User: The target is a YlxR domain-containing protein from Actinomycetes.

Target sequence: MAGPTRTCVGCRSRVPASDLLRFVAVGSEGDLRLQPDPSRRLPGRGAHLHPDPACFAQAERRRAFGRALRLTGVADTGLLAEHIRAVSVPRGTTDDGAVSAPSMSSKVGRPR

Starting binder: QSEEFRAFRELFKEGFKKYGSPDLADIYVVKKIDEGIKTDPEFKKKYDLDDDTYLMIMYYLYDEFEKQ

Here is the predicted structure of the unmutated complex.
Amino acid sequence: MAGPTRTCVGCRSRVPASDLLRFVAVGSEGDLRLQPDPSRRLPGRGAHLHPDPACFAQAERRRAFGRALRLTGVADTGLLAEHIRAVSVPRGTTDDGAVSAPSMSSKVGRPR
Amino acid sequence: QSEEFRAFRELFKEGFKKYGSPDLADIYVVKKIDEGIKTDPEFKKKYDLDDDTYLMIMYYLYDEFEKQ
Repeated sequence: MAGPTRTCVGCRSRVPASDLLRFVAVGSEGDLRLQPDPSRRLPGRGAHLHPDPACFAQAERRRAFGRALRLTGVADTGLLAEHIRAVSVPRGTTDDGAVSAPSMSSKVGRPR
Repeated sequence: QSEEFRAFRELFKEGFKKYGSPDLADIYVVKKIDEGIKTDPEFKKKYDLDDDTYLMIMYYLYDEFEKQ
């Protein structure tokens, strides 16, 4: 049997959950943040995202994080962004044919 | 299309009509669904959807109303 599938909140593809990073909202209204949950052990409603900057940027632009987690307020995405940066493309290995190393300080690599 | 989808669409349409923004309509639906689930067991049985189904419906509706 194939394992469970989930929808990436960025690119909206349905893929095996093992390909995606789970994350949850933690904190309270006015102090919400997105917590990465790579071990899938944190309680509460979760959402899923390819651990890559392109899917993160798409989700951020379209308020997909709040939609997926059913939030009525804004959540801090910094921990999620940092986790994705750390696992997607180590800076010293971009010479392996990774043609663009998107600016990590400018996650919206597209000019507004 | 499912009965749940149609109910969510009506709520999204209501929120969009009220606020003129798909982002605010999205929040309107969240609030209405959460309120119904909290206060009405029959509503909860019907509309407490699993997260993947909820996300697919809300993505579809967001896209539908964003193009308006």

Reply: All structures and outcomes here are computed rather than measured, with each effect judged by comparing how a structure prediction model rates the interfaces.

User: What does Leu49Phe + Asp51Ile do to the binder?

Reply: This candidate is predicted to bind far worse than the start. Originally, the binder's loop residue Leu49 hydrogen-bonds through its backbone to target Arg70, while Asp51 in helix 4 forms salt bridges with target Arg45 and Arg70. The model cannot place the mutant reliably. Losing the acid between two arginines is a plausible cause, though the mutations are not separated.

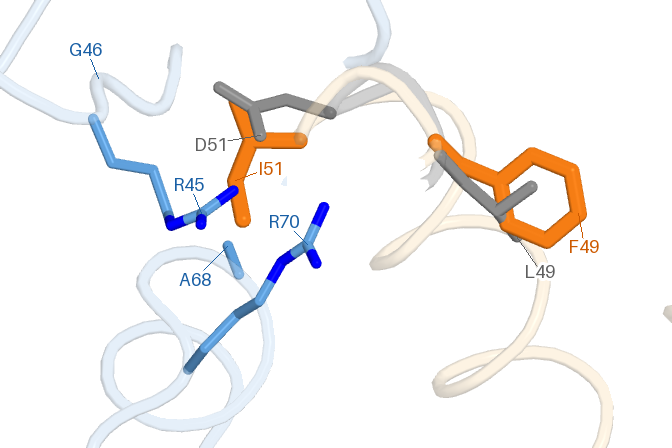
Leu49Phe + Asp51Ile overlaid on the earlier pose, with old side chains gray, new ones orange, and target residues including Arg45 and Arg70 blue. Throughout, dashed lines are the polar contacts of just the one model drawn; only those that persist from model to model count as bonds in the text.

User: What about Asp52Phe + Leu55Asp?

Reply: The pair is predicted to be strongly deleterious. In binder helix 4, Asp52 hydrogen-bonds to target Thr7, including its backbone, and Leu55 rests against target Thr7, Arg67 and Ala68. No dependable complex emerges after the change. Phenylalanine cannot supply those hydrogen bonds, and aspartate puts charge at a packing position, so either could be responsible.

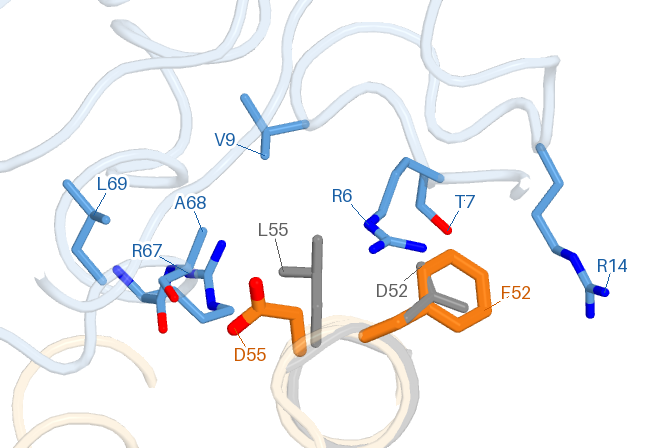
Asp52Phe + Leu55Asp overlaid on the earlier pose, near target Thr7, Arg67 and Ala68.

User: And Asp52Glu?

Reply: It is more likely to bind, by the model, and becomes the running best. Glu52 keeps the hydrogen bonds to target Thr7 and adds contact with target Arg6. The extra methylene probably extends its reach while preserving the carboxylate.

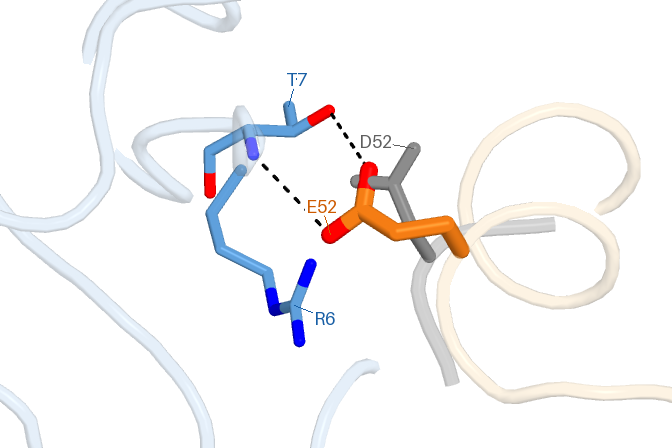
Asp52Glu beside target Arg6 and Thr7.

User: How does Asp51Arg fare?

Reply: It is predicted to bind far worse than the running best. The acid that paired with target Arg45 and Arg70 becomes a positive residue, and the binder's placement turns uncertain. Lost salt bridges and charge repulsion are the likely reasons.

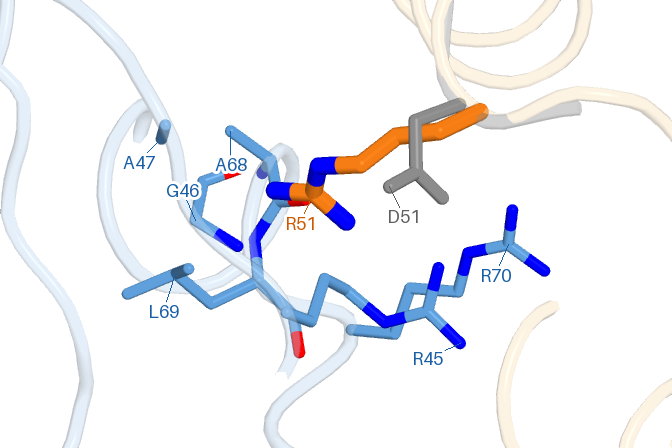
Asp51Arg overlaid on the earlier pose, near target Arg45 and Arg70.

User: What happens with Asp26Tyr?

Reply: By the model, this candidate is much less likely to bind. Asp26, in binder helix 2, forms salt bridges with target Arg63 and Arg67. The tyrosine version has no trustworthy pose, which suggests that a bulky, neutral ring cannot stand in for a small acid beside these arginines.

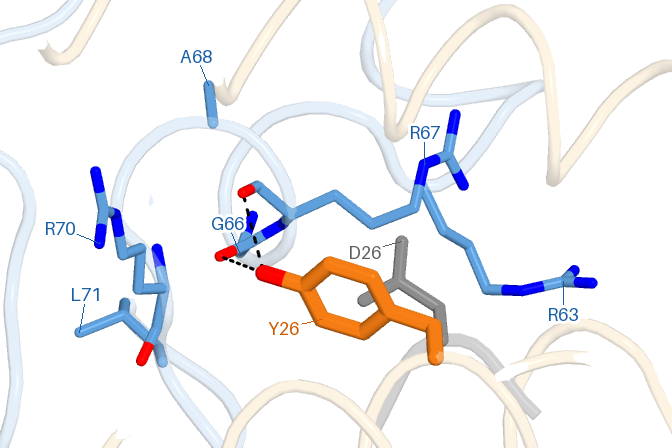
Asp26Tyr with target Arg63, Arg67 and Arg70.

User: And Tyr54Glu?

Reply: The mutation is predicted to be strongly deleterious. Tyr54, in binder helix 4, lies against target Arg70, and with glutamate the model finds no convincing arrangement. An acid might seem a natural partner for arginine, but this spot appears to favor tyrosine's broad, polar-tipped ring.

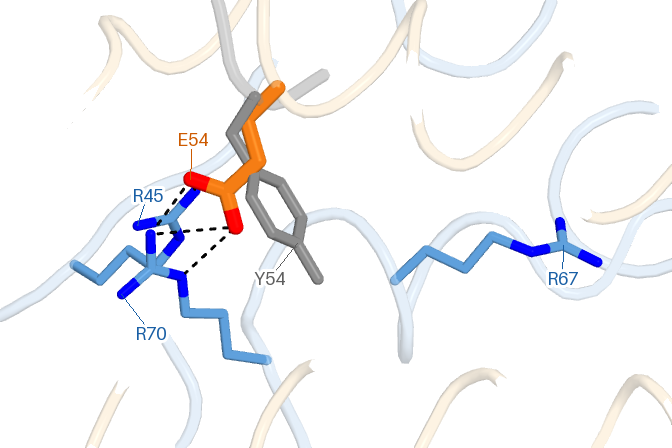
Tyr54Glu with target Arg45, Arg67 and Arg70.

User: What does Asp51Glu + Glu52Met do?

Reply: It is predicted to bind far worse. The old residues tie the binder to target Arg45 and Arg70 and to target Arg6 and Thr7, respectively, while the new contacts are too uncertain to read. Methionine removes a hydrogen-bonding carboxylate, and glutamate at 51 keeps its charge but may misplace it. The blame cannot be divided.

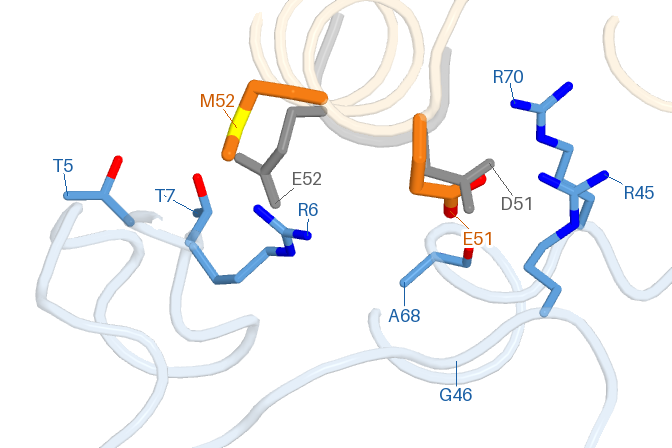
Asp51Glu + Glu52Met overlaid on the earlier pose, near target Arg6, Thr7, Arg45 and Arg70.

User: How about Leu55Val + Asp63Asn?

Reply: This one is much less likely to bind, by the model. In the running best, Leu55 touches target Ala68, and Asp63, further along helix 4, forms salt bridges with target Arg12 and Arg62. The mutant cannot be positioned with confidence. Valine is shorter and less suited to helices, asparagine has no charge, and either might matter.

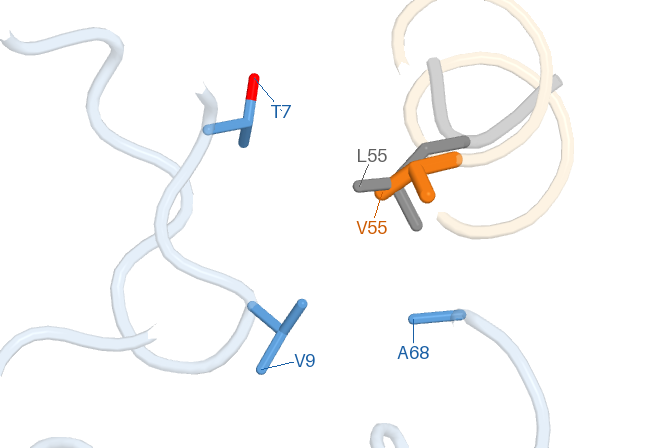
Leu55Val with target Thr7, Val9 and Ala68.

User: What comes of Lys31Ile + Tyr54Phe?

Reply: Together they are predicted to be strongly deleterious. Binder position 31, in helix 2, still touches target Thr72, and position 54 still meets target Arg70, although binder Val30 loses contact with Thr72. Such modest changes do not explain so large a drop. The lysine's charge or the tyrosine's hydroxyl may contribute more than the contacts show.

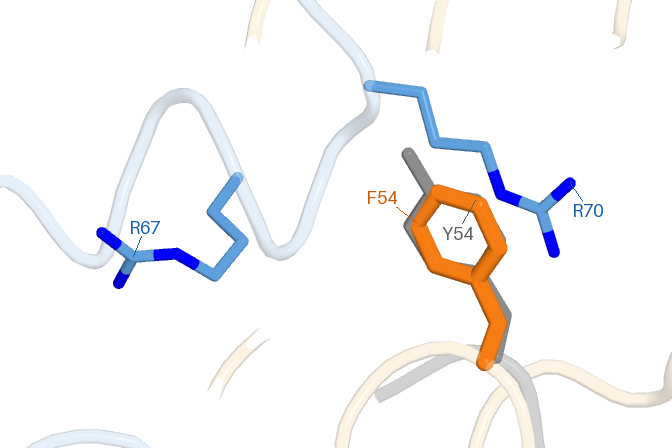
Tyr54Phe with target Arg67 and Arg70.

User: And Leu55Phe + Tyr59Ser?

Reply: This candidate is predicted to bind better, and both mutations join Glu52 in the running best. Where Leu55 touched only target Ala68, Phe55 spreads across target Thr7, Val9, Ala64, Arg67 and Ala68. One helical turn away, Tyr59 hydrogen-bonded to the backbone of target Val9 and leaned on target Arg12 and Arg67, whereas Ser59 only grazes those arginines. Binder Glu52 also gains packing against Thr7. The new ring plausibly fills a largely nonpolar patch, perhaps with serine making room, but neither mutation is tested alone.

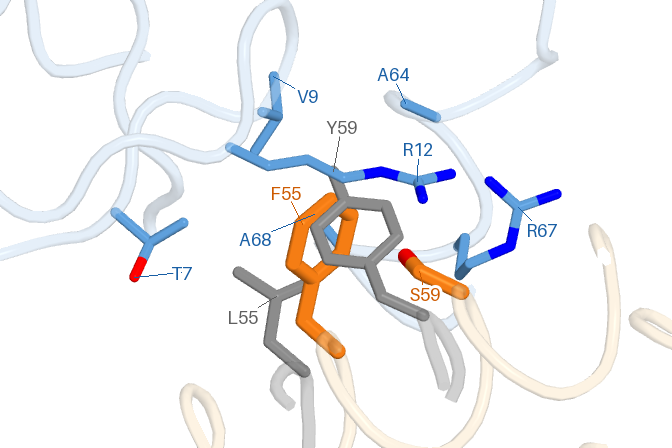
Leu55Phe + Tyr59Ser with target Thr7, Val9, Arg12, Ala64, Arg67 and Ala68.

User: What about Met58Trp + Asp63His?

Reply: The model makes this pair much less likely to bind. Met58, in binder helix 4, sits against target Arg67, and Asp63 pairs with target Arg12 and Arg62. Their replacements yield no reliable complex. Tryptophan may be too large, and both candidates that remove Asp63 fare badly, suggesting without proving that its charge matters.

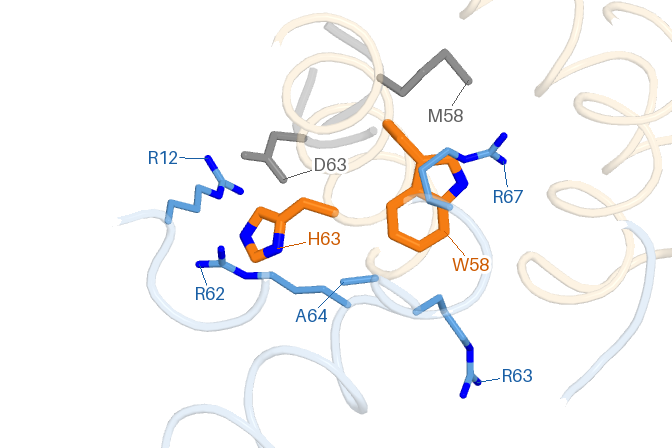
Met58Trp + Asp63His with target Arg12, Arg62 and Arg67.

User: How does Leu61Ile fare?

Reply: It is predicted to be beneficial and is carried forward. Neither side chain at this helix 4 position makes steady contact with the target. Elsewhere, binder Pro22 gains contact with target Arg63, binder Ile27 reaches target Gly73, and binder Tyr62 hydrogen-bonds to Arg63, while binder Phe55 loses target Thr7. The effect seems indirect, perhaps through a shift in how the binder's helices pack.

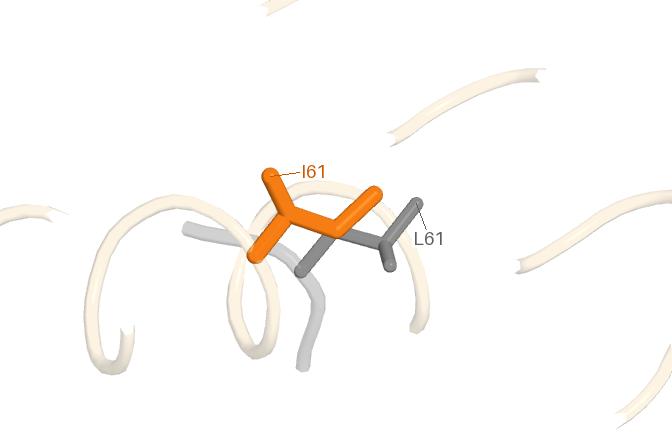
Leu61Ile, with no target residue close enough to draw.

User: And Lys31Thr + Tyr62Thr?

Reply: This candidate is predicted to bind worse. Thr31 only brushes target Thr72, which Lys31 rested against. In binder helix 4, Tyr62 spanned target Arg62, Arg63 and Arg67 and hydrogen-bonded to Arg63, whereas Thr62 touches and hydrogen-bonds to Arg67 alone. Binder Ile27 also loses target Gly73. The shorter side chains probably cover too little surface for the new bond to compensate.

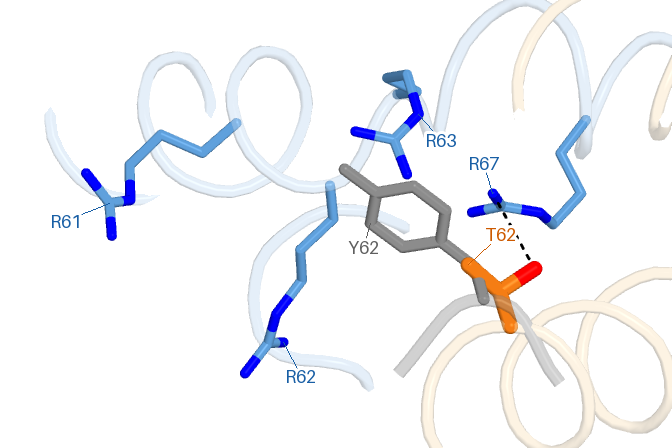
Tyr62Thr with target Arg62, Arg63 and Arg67.

User: What does Phe8His do?

Reply: It is predicted to be neutral, so the running best stands. Position 8, in binder helix 1, has no lasting target contact before or after. Binder Phe55 regains target Thr7, while binder Pro22, Ile27 and Tyr62 lose touch with target Arg63, Gly73 and Arg62, respectively.

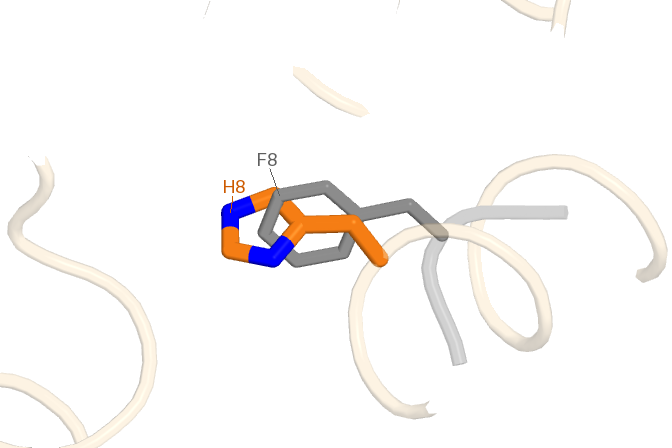
Phe8His, with no target residue close enough to draw.

User: And Phe8His + Met58Phe?

Reply: The combination is more likely to bind, by the model, and both mutations enter the running best. His8 still has no steady target contact, and Phe58 lies against target Arg67 as methionine did. The shifts elsewhere match those of Phe8His alone, which is neutral, so the gain points to Met58Phe, at least alongside His8. A flat ring may stack well against arginine without tryptophan's bulk.

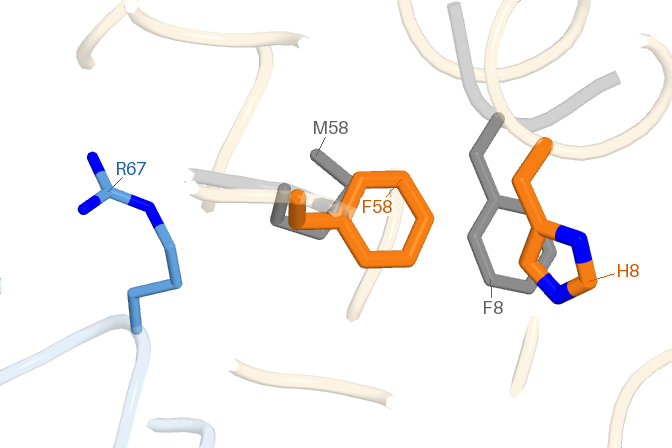
Phe8His + Met58Phe with target Arg67.

User: What about Leu49Ile?

Reply: It is predicted to bind about equally well and is not kept. Either residue in this binder loop hydrogen-bonds to target Arg70 through its backbone, which probably explains why a similar side chain is tolerated.

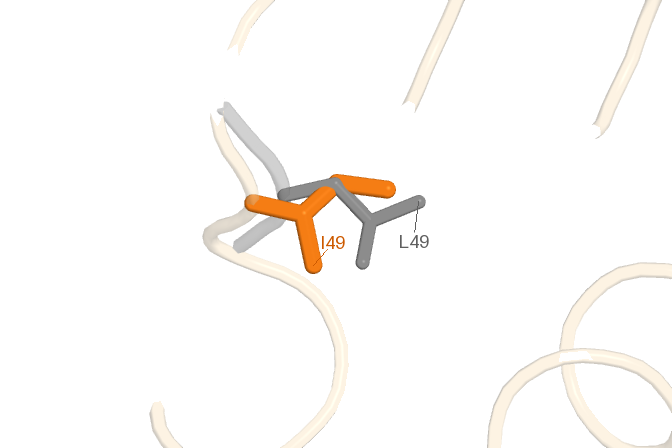
Leu49Ile, with no target residue close enough to draw.

User: Which design comes out best overall, and what does this target want?

Reply: The best design carries Phe8His + Asp52Glu + Leu55Phe + Met58Phe + Tyr59Ser + Leu61Ile. It is predicted to bind far better than the start, with a confidently modelled interface.

Final binder: QSEEFRAHRELFKEGFKKYGSPDLADIYVVKKIDEGIKTDPEFKKKYDLDDETYFMIFSYIYDEFEKQ

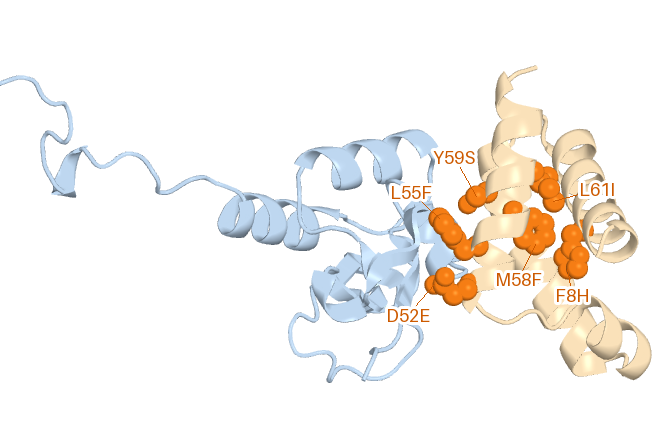
The whole final complex, with the target pale blue, the binder pale orange, and side chains that differ from the start as orange spheres.

Against this arginine-rich surface, the predictions favor well-placed acids and aromatic rings on binder helices 2 and 4. The binder's acids are Asp23 facing target Arg63, Asp26 facing Arg67, Asp51 between Arg45 and Arg70, and Asp63 facing Arg12. At binder position 52 they favor glutamate, which in the final complex hydrogen-bonds to target Thr7 and forms a salt bridge with target Arg14.

For packing, they favor binder Tyr54 on target Arg70, Phe58 on Arg67, Tyr62 on Arg63 and Arg67, and Phe55, accompanied by Ser59, on the patch around target Val9, Ala64 and Ala68. Binder Ile27, Val30 and Lys31 cover target Thr72, the backbone at binder position 49 holds target Arg70, and Ile61 appears to help indirectly.

The predictions argue against removing the acid at binder position 26 or 51, or adding one at 54. With less certainty, because the mutations come in pairs, they also disfavor hydrophobic residues at 52, small or charged residues at 55, tryptophan at 58, losing the acid at 63, and replacing Lys31 or the tyrosines at 54 and 62.